# Substitutions in a TnpV minibinder, and what each does at the interface

The target is TnpV, a protein from an Oscillospiraceae bacterium; the chain used here may be only one domain of it. The binder is an 80-residue minibinder built from four helices.

Target: MLVRNNLTYTEIDGINYPDFEEGKTPPKPIGQWGRRHAFYLKEFNYPKYFKLLCTSDMYDYLELVNEEATELYDRLIEQYKKKQGVTEKLKAKDMMEWVGRMNNIHNQVTDVVYDQIIFVDEAIKQEHFEYYQRYKGALKPGEEPNFKAFARFEKKEERKRQKALEKKEAQNGRYS

Starting design: MRDEDDAAKIIIRFFVKHFGAKNPPELIAKLVKVGEENPDLARELESLIRKVLRAGDEERVRVYKQLDRILEEFARKLGQ

Computed backbone of the complex, before any changes:
């Protein structure tokens, strides 16, 4: 029973439903890393989870978490393969040994990504996320985000920021 | 994670409609603050809104009565 009068309802078969704006946004691919981080936040940092819901930032945040985790995963896989001698030559020579070593590497790298990104309250630094939001806002209608392009965008924006700070400091020094 | 996006929109629409808010960014900031200070209440609100999304006709009356109670409690917190 609401004492406030601003809710509107639609009656269907004798039951009043609050009027909702239907979601038109297609599901975004937040991946397995994104889903696991969402679970972590919901269980262990609910205030942040609720904030992301209220600000409508959840999909963009989890999308970026997934991309950062995927990049780290892919990079560490290649590093571990090199260090452990897991090569195409090994695969051709002894497929079962190659499979066993690859499985161990995947498990080891998965544990690292969990520890560094997924089971962490601050998986993405706030300023990094803010650059991502600006990047997405600068995309043309219908243009899909590209994470190599985002990396270039962030570097360019950071250089602009640093140049502006240097110019301001030089101007202040002239007048002191 | 379609449910996450829909829940966010529904939470905001509930409180815009419930409080007659003229400035959604200001309302959102207040909701975030109440949620930070009262995480169990915020969990219950989210849970009930998701139940509304998934409820069949026979269940919805019960869920709306529960939601009304939680909305009144949130309103008291926001008025502080």
């Amino acid at each position: 029973m609401l004492v406030r009068n601003n809710l509107t309802y639609t009656e269907i078969d004798g039951i009043n439903y609050p009027d909702f704006e239907e979601g038109k946004t297609p599901p975004k691919p937040i991946g397995q890393w994104g889903r696991r981080h969402a679970f972590y936040l919901k269980e262990f940092n609910y205030p942040k989870y609720f904030k992301l819901l209220c600000t409508s930032d959840m999909y963009d945040y989890l999308e970026l978490v997934n991309e950062e985790a995927t990049e780290l995963y892919d990079r560490l896989i290649e590093q571990y393969k090199k260090k452990q001698g897991v090569t195409e030559k090994l695969k051709a020579k002894d497929m079962m040994e190659w499979v066993g070593r690859m499985n161990n590497i995947h498990n080891q790298v998965t544990d690292v990504v969990y520890d560094q990104i997924i089971f962490v309250d601050e998986a993405i630094k706030q300023e990094h996320f803010e650059y991502y939001q600006r990047y997405k806002g600068a995309l043309k209608p219908g243009e899909e985000p590209n994470f190599k392009a985002f990396a270039r965008f962030e570097k360019k924006e950071e250089r602009k920021r640093q140049k502006a700070l240097e110019k301001k400091e030089a101007q202040n020094g002239r007048y002191s | 994670m379609r449910d996450e996006d829909d829940a966010a929109k529904i939470i905001i629409r509930f409180f815009v409609k419930h409080f007659g808010a003229k400035n959604p960014p200001e309302l959102i900031a207040k909701l975030v603050k109440v949620g930070e200070e009262n995480p169990d209440l915020a969990r219950e609100l989210e849970s009930l809104i998701r139940k509304v999304l998934r409820a069949g006709d026979e269940e919805r009356v019960r869920v709306y009565k529960q939601l009304d109670r939680i909305l009144e409690e949130f309103a008291r917190k926001l008025g502080q």

Everything below, poses and outcomes alike, is model prediction, and no experiment has tested any of it.

In the starting design, binder helix 1 lays I10 and F14 on the target's F20, and A8, I11 and I12 on its L53 and C54. Helix 2 adds I28 against C54 and T55, and V32 against K51. Helix 3 crosses the target helix that holds K42, Y46 and F50. There the binder's E46 forms a salt bridge with K42, and its R50 hydrogen-bonds to Y49. Helix 4 brings Y64 to the target's Y17 and F74 to its F50. So the surface is mostly greasy and aromatic, with a lysine at one side.

Each round below is compared with the template, meaning the best design so far.

## Round 1: E46D + A75H

E46 sits on binder helix 3, where it pairs with the target's K42, hydrogen-bonds to Y46 and packs against Y46 and L53. A75, on helix 4, has no steady target contact. If E46D + A75H is made, the binder is predicted to bind the target far worse, so the template stays as it is. D46 keeps only the hydrogen bond to Y46, and H75 finds nothing. Aspartate keeps the charge but is shorter, which probably explains the lost reach to K42 and L53. The two substitutions can't be separated here.

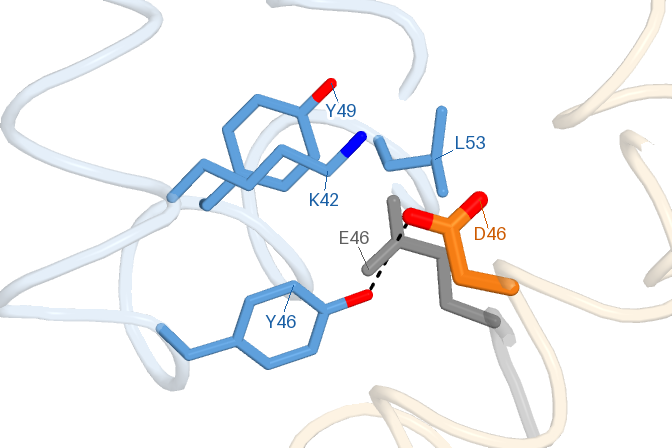
Binder E46D, with the old side chain in gray, the new one in orange and target residues K42, Y46, Y49 and L53 in blue. Dashes in these pictures mark polar contacts in a single prediction; some don't hold up in repeat predictions, and the text doesn't count them.

## Round 2: E46H

This is the same glutamate, with the same contacts to K42, Y46 and L53, now replaced by histidine alone. When E46H is introduced into the template, predicted binding declines sharply, and the substitution is dropped. The model can't place the complex with any confidence, so there are no new contacts to read. A plausible reason is that histidine, usually neutral, can't stand in for an acid beside K42.

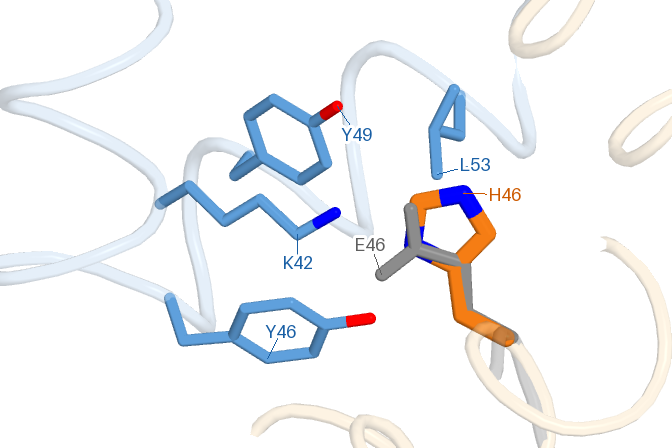
Binder E46H laid onto the earlier design's pose, near target residues K42, Y46, Y49 and L53.

## Round 3: K9Q

K9 is on binder helix 1 and has no steady contact with the target. Variant K9Q is annotated as affinity-preserving by the model: about level with the template, which is kept. Q9 makes only a glancing touch on the target's T25, while R50 elsewhere on the binder loses its hydrogen bond to Y49. Swapping one polar side chain for another where little is at stake probably costs little.

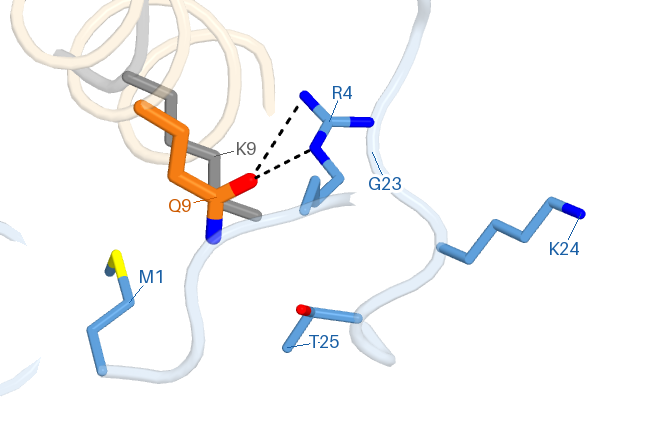
Binder K9Q, with target residues M1, R4, G23, K24 and T25.

## Round 4: R50E

R50, on binder helix 3, hydrogen-bonds to the target's Y49 but also sits close to K42, positive near positive. Glutamate would reverse that charge. Against the template, R50E is predicted to leave the binder a much poorer one, and it isn't carried forward. No trustworthy pose comes out. On charge alone, an acid near K42 looks attractive, so the contacts don't explain this result. Losing the Y49 hydrogen bond isn't a convincing reason either, since K9Q loses it too and holds level.

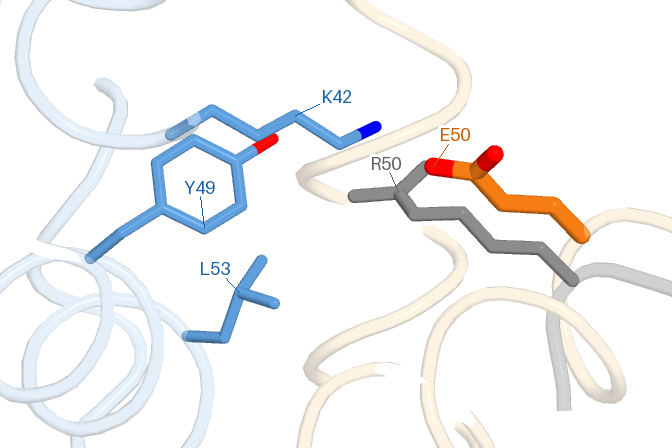
Binder R50E, with target residues K42, Y49 and L53.

## Round 5: P39R + E58A

P39, on binder helix 3, lightly brushes the target's Y46 and P47. E58, on helix 4, has no steady target contact. If P39R + E58A is made, the binder is expected to bind far worse, and the template stands. The predicted complex has no dependable arrangement. Trading a compact proline for a long, charged arginine beside Y46 and P47 may be the problem, but E58A changes at the same time, so the blame can't be assigned.

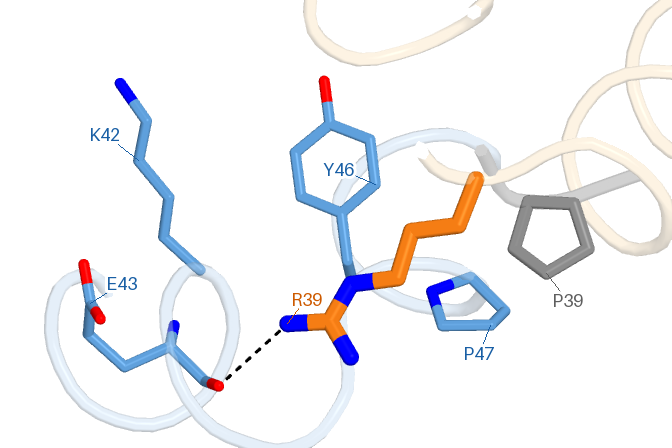
Binder P39R, with target residues K42, E43, Y46 and P47.

## Round 6: M1Q + E46A

M1, in the loop at the binder's start, packs against the target's R35. E46 still holds its salt bridge to K42 and its contacts with Y46 and L53. When M1Q + E46A is introduced into the template, modelled binding falls a long way, and the pair is rejected. Neither new side chain can be placed reliably. Alanine can offer neither the charge nor the length of glutamate, a likely part of the loss, though M1Q may contribute.

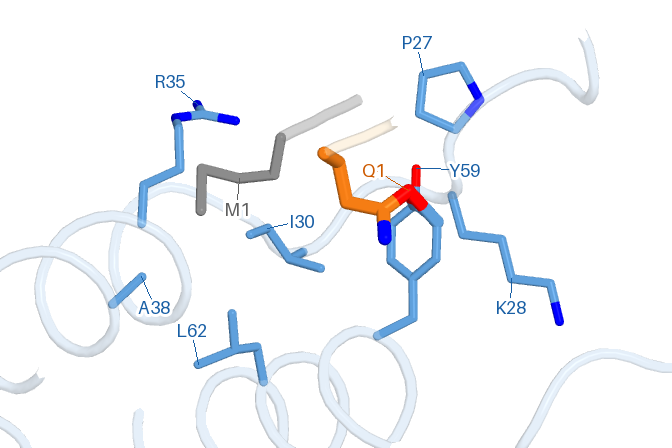
Binder M1Q, with target residues P27, K28, I30, R35, A38, Y59 and L62.

## Round 7: L31I + E46H

L31, on binder helix 2, grazes the target's F50 and C54. E46 is again the glutamate that pairs with K42, here replaced by histidine alongside the change at 31. Variant L31I + E46H is annotated as strongly affinity-enhancing by the model, and it becomes the new template.

The pose shifts. I31 now packs on F50, while H46 hydrogen-bonds to Y46 and packs on L53. The binder's E4 picks up a salt bridge with K42, and M1 packs on Y49 and M58. Some contacts go: F14 to P18, I28 to T55, and A42's backbone hydrogen bond to Y46. One reading is that E4 now supplies the acid for K42, freeing position 46 from that job. E46H alone fares badly, so the gain needs L31I or the new pose; L31I by itself is untested.

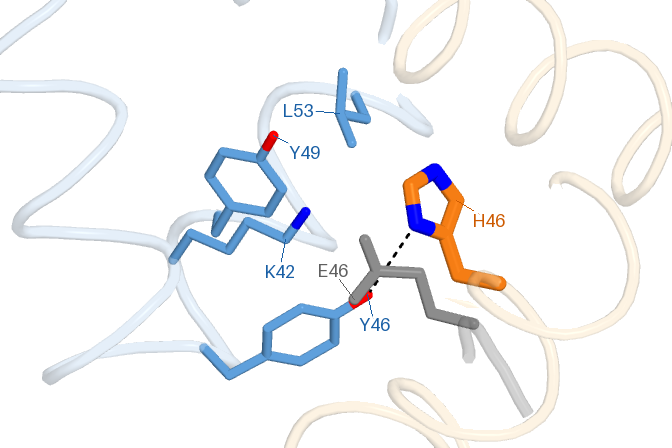
Binder E46H from the L31I + E46H pair, with target residues K42, Y46, Y49 and L53.

## Round 8: D6R + I31L

D6, on binder helix 1, has no steady target contact in this template. I31 packs on the target's F50, and I31L returns it to leucine. Against the template, D6R + I31L is predicted to leave the binder a poorer one, and the template is kept. R6 does gain a salt bridge with the target's E22, and I28 regains T55. But L31 is back to a light touch on F50 and C54, and R2 loses its backbone hydrogen bond to Y59. The weaker F50 packing may outweigh the new charge pair, although the two changes aren't separated.

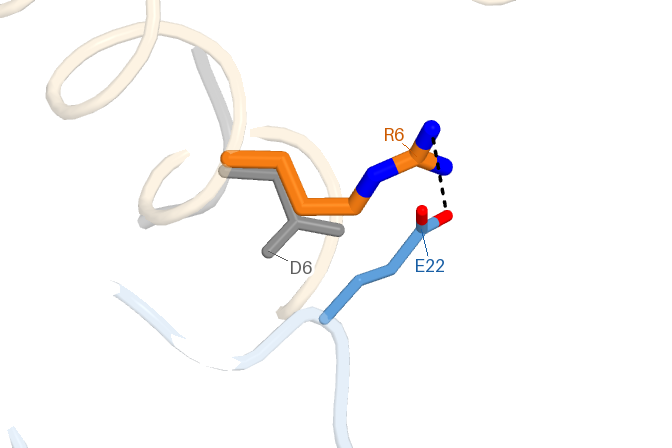
Binder D6R near target residue E22, with the old binder laid onto the new pose.

## Round 9: D5V

D5, on binder helix 1, packs against the target's Y59, an acid lying on an aromatic ring. If D5V is made, the binder is predicted to bind the target better, and V5 joins the template. V5 packs on the same Y59, while M1 loses Y49 and E4 loses its packing on L53. With fewer contacts overall, the gain probably comes from their quality: a greasy side chain suits a tyrosine ring better than a charged one.

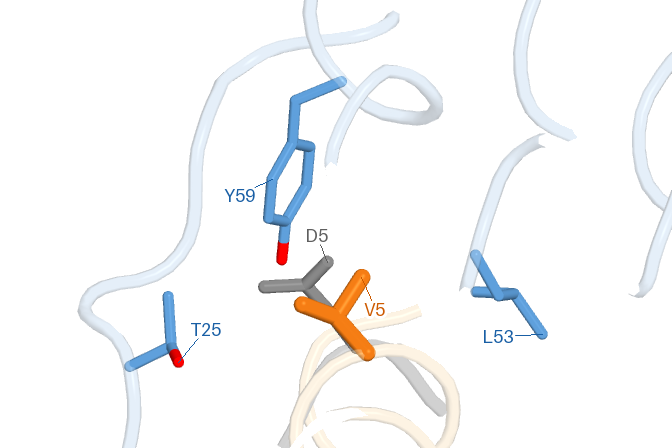
Binder D5V, with target residues T25, L53 and Y59.

## Round 10: I11V + I12Q

Both residues are on binder helix 1. I11 only grazes the target's F50, while I12 packs on C54. When I11V + I12Q is introduced into the template, predicted binding drops heavily, and the template stays. The pose shifts. Q12 touches C54 and S56 and hydrogen-bonds to S56, while V11 brushes L53. F14 gains P18 and H46 gains Y49, but M1 loses M58 and Y59, and K9 loses its hydrogen bond to T25. Putting a polar amide in a greasy spot is the likelier cost, though the pair leaves that open.

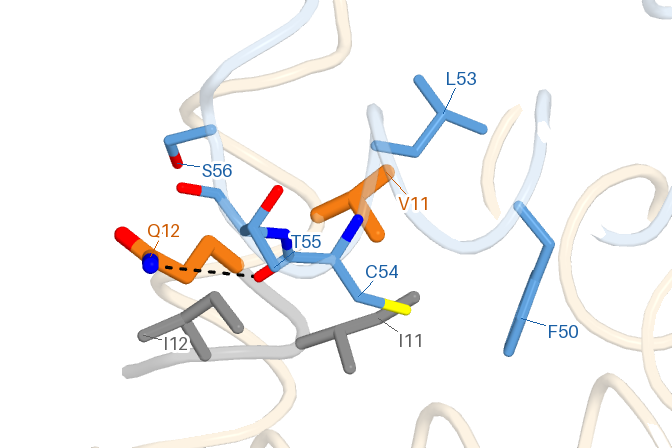
Binder I12Q and I11V, with target residues F50, L53, C54, T55 and S56.

## Round 11: F74E

F74, on binder helix 4, packs against the target's F50, ring near ring. Variant F74E is annotated as strongly affinity-lowering by the model, so F74 remains. The complex no longer settles into a believable pose. A charged side chain is a poor partner for phenylalanine, which probably accounts for it.

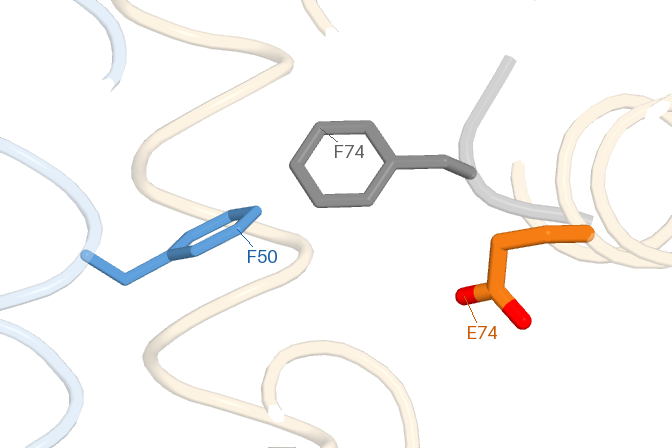
Binder F74E, with target residue F50.

## Round 12: V52R

V52, on binder helix 3, packs on the target's F20. Against the template, V52R is predicted to leave the binder essentially unchanged, and it isn't adopted. R52 keeps a faint touch on F20, and V5 gains a contact with T25. Arginine's long carbon chain may preserve enough of the greasy contact to break even.

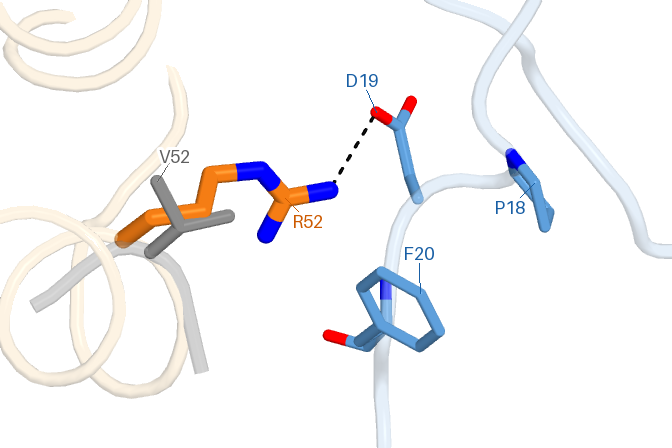
Binder V52R, with target residues P18, D19 and F20.

## Round 13: H46W

H46, on binder helix 3, packs on the target's L53 in this template. If H46W is made, the binder is predicted to bind far worse, so histidine stays. Yet W46 packs on Y46, F50 and L53, E4 gains Y49 and L53, and F14 gains P18; only M1's contact with I30 is lost. The contacts don't explain the drop. Tryptophan's bulk may carry a cost they don't show.

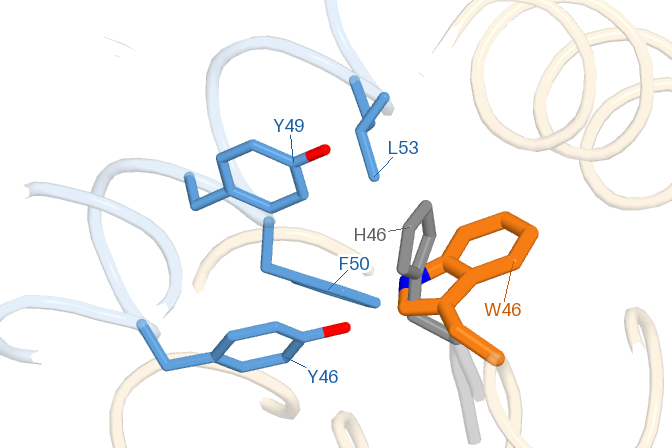
Binder H46W, with target residues Y46, Y49, F50 and L53.

## Round 14: I12G

I12, on binder helix 1, packs on the target's C54. When I12G is introduced into the template, computed binding declines severely, and I12 is retained. No reliable pose remains. Glycine has no side chain to fill the space, and it also tends to loosen helices; either could be responsible.

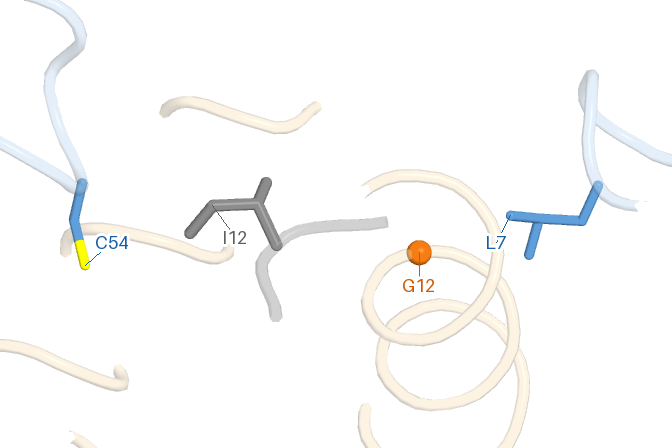
Binder I12G laid onto the earlier design's pose, near target residues L7 and C54.

## Round 15: F74H

F74 still packs on the target's F50 from binder helix 4. Variant F74H is annotated as strongly affinity-lowering by the model, and the template holds. H74 has no steady target contact, and the pose shifts: I31 gains C54, but M1 loses I30 and L62, and I28 loses C54. Histidine is aromatic but more polar, so it is probably a weaker partner for F50.

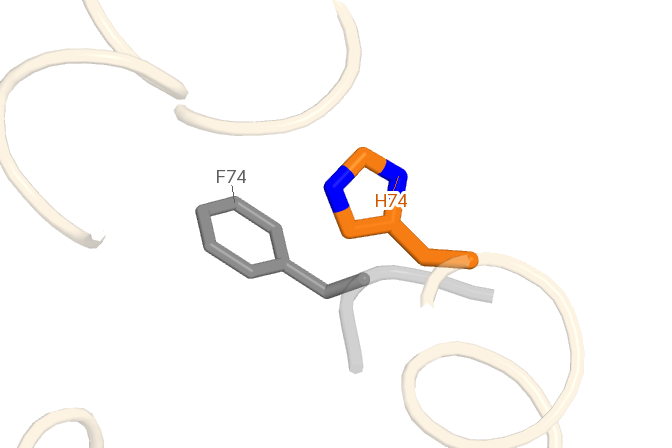
Binder F74H with the old binder laid onto the new pose; no target residue is close enough to be drawn.

## Round 16: M1F + V5E

M1, in the binder's opening loop, packs on the target's I30, M58, Y59 and L62. V5, on helix 1, packs on Y59. Against the template, M1F + V5E is predicted to leave the binder a poorer one, and neither change is kept. F1 holds M58, Y59 and L62 but not I30, and E5 still touches Y59. The pose shifts, costing V52 its contact with F20 and Y64 its contacts with Y17 and P18. Returning an acid to Y59 may hurt, but M1F could also contribute.

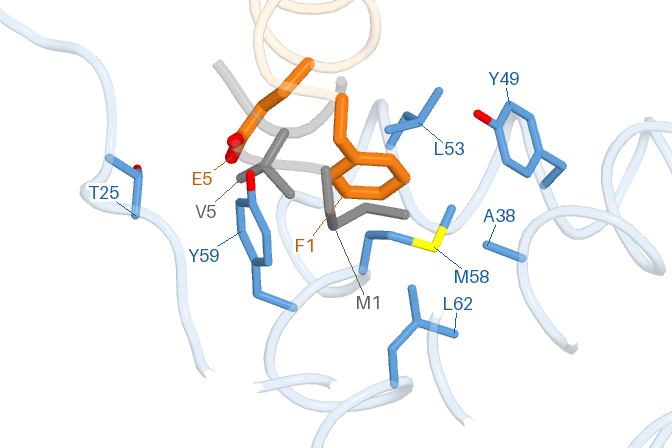
Binder M1F and V5E, with target residues T25, A38, Y49, L53, M58, Y59 and L62.

## The design that comes out on top

The best design is the template from the D5V round. It carries D5V, L31I and E46H, and is predicted to be far better than the start.

Final design: MRDEVDAAKIIIRFFVKHFGAKNPPELIAKIVKVGEENPDLARELHSLIRKVLRAGDEERVRVYKQLDRILEEFARKLGQ

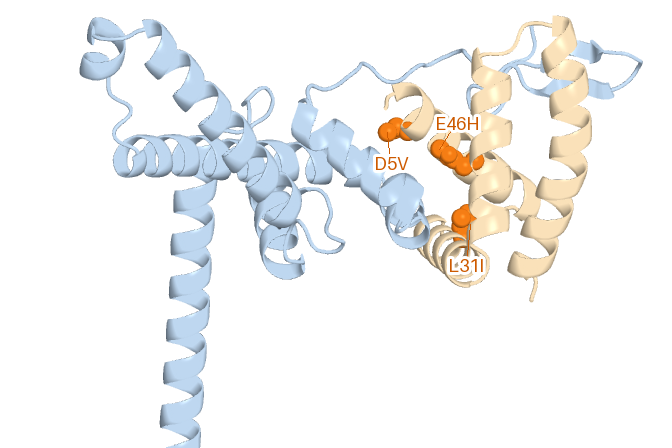
The whole final complex, with the target in pale blue, the binder in pale orange and the substituted side chains as orange spheres.

## What this target wants from a binder

The predictions favor greasy side chains where the binder meets the target's greasy patches. Position 74 wants phenylalanine against F50: both glutamate and histidine fail there on their own. Position 12 wants isoleucine against C54; glycine fails alone, and glutamine fails alongside I11V. At position 5, valine beats aspartate beside Y59, and glutamate there is part of a losing pair. Isoleucine at 31 looks better than leucine against F50, but only from paired changes.

The target's K42 appears to want an acid nearby, from E46 in the starting pose or E4 in the final one. Position 46 therefore depends on context: histidine fails alone but succeeds with L31I, while tryptophan is too much even then. Position 50 should stay arginine rather than glutamate, for reasons the contacts don't reveal.

Positions 9 and 52 tolerate the polar or charged swaps tried. What to avoid is polarity at 12 or 74, an acid against Y59, and trust in contact counting: extra contacts accompany some of the steepest predicted losses.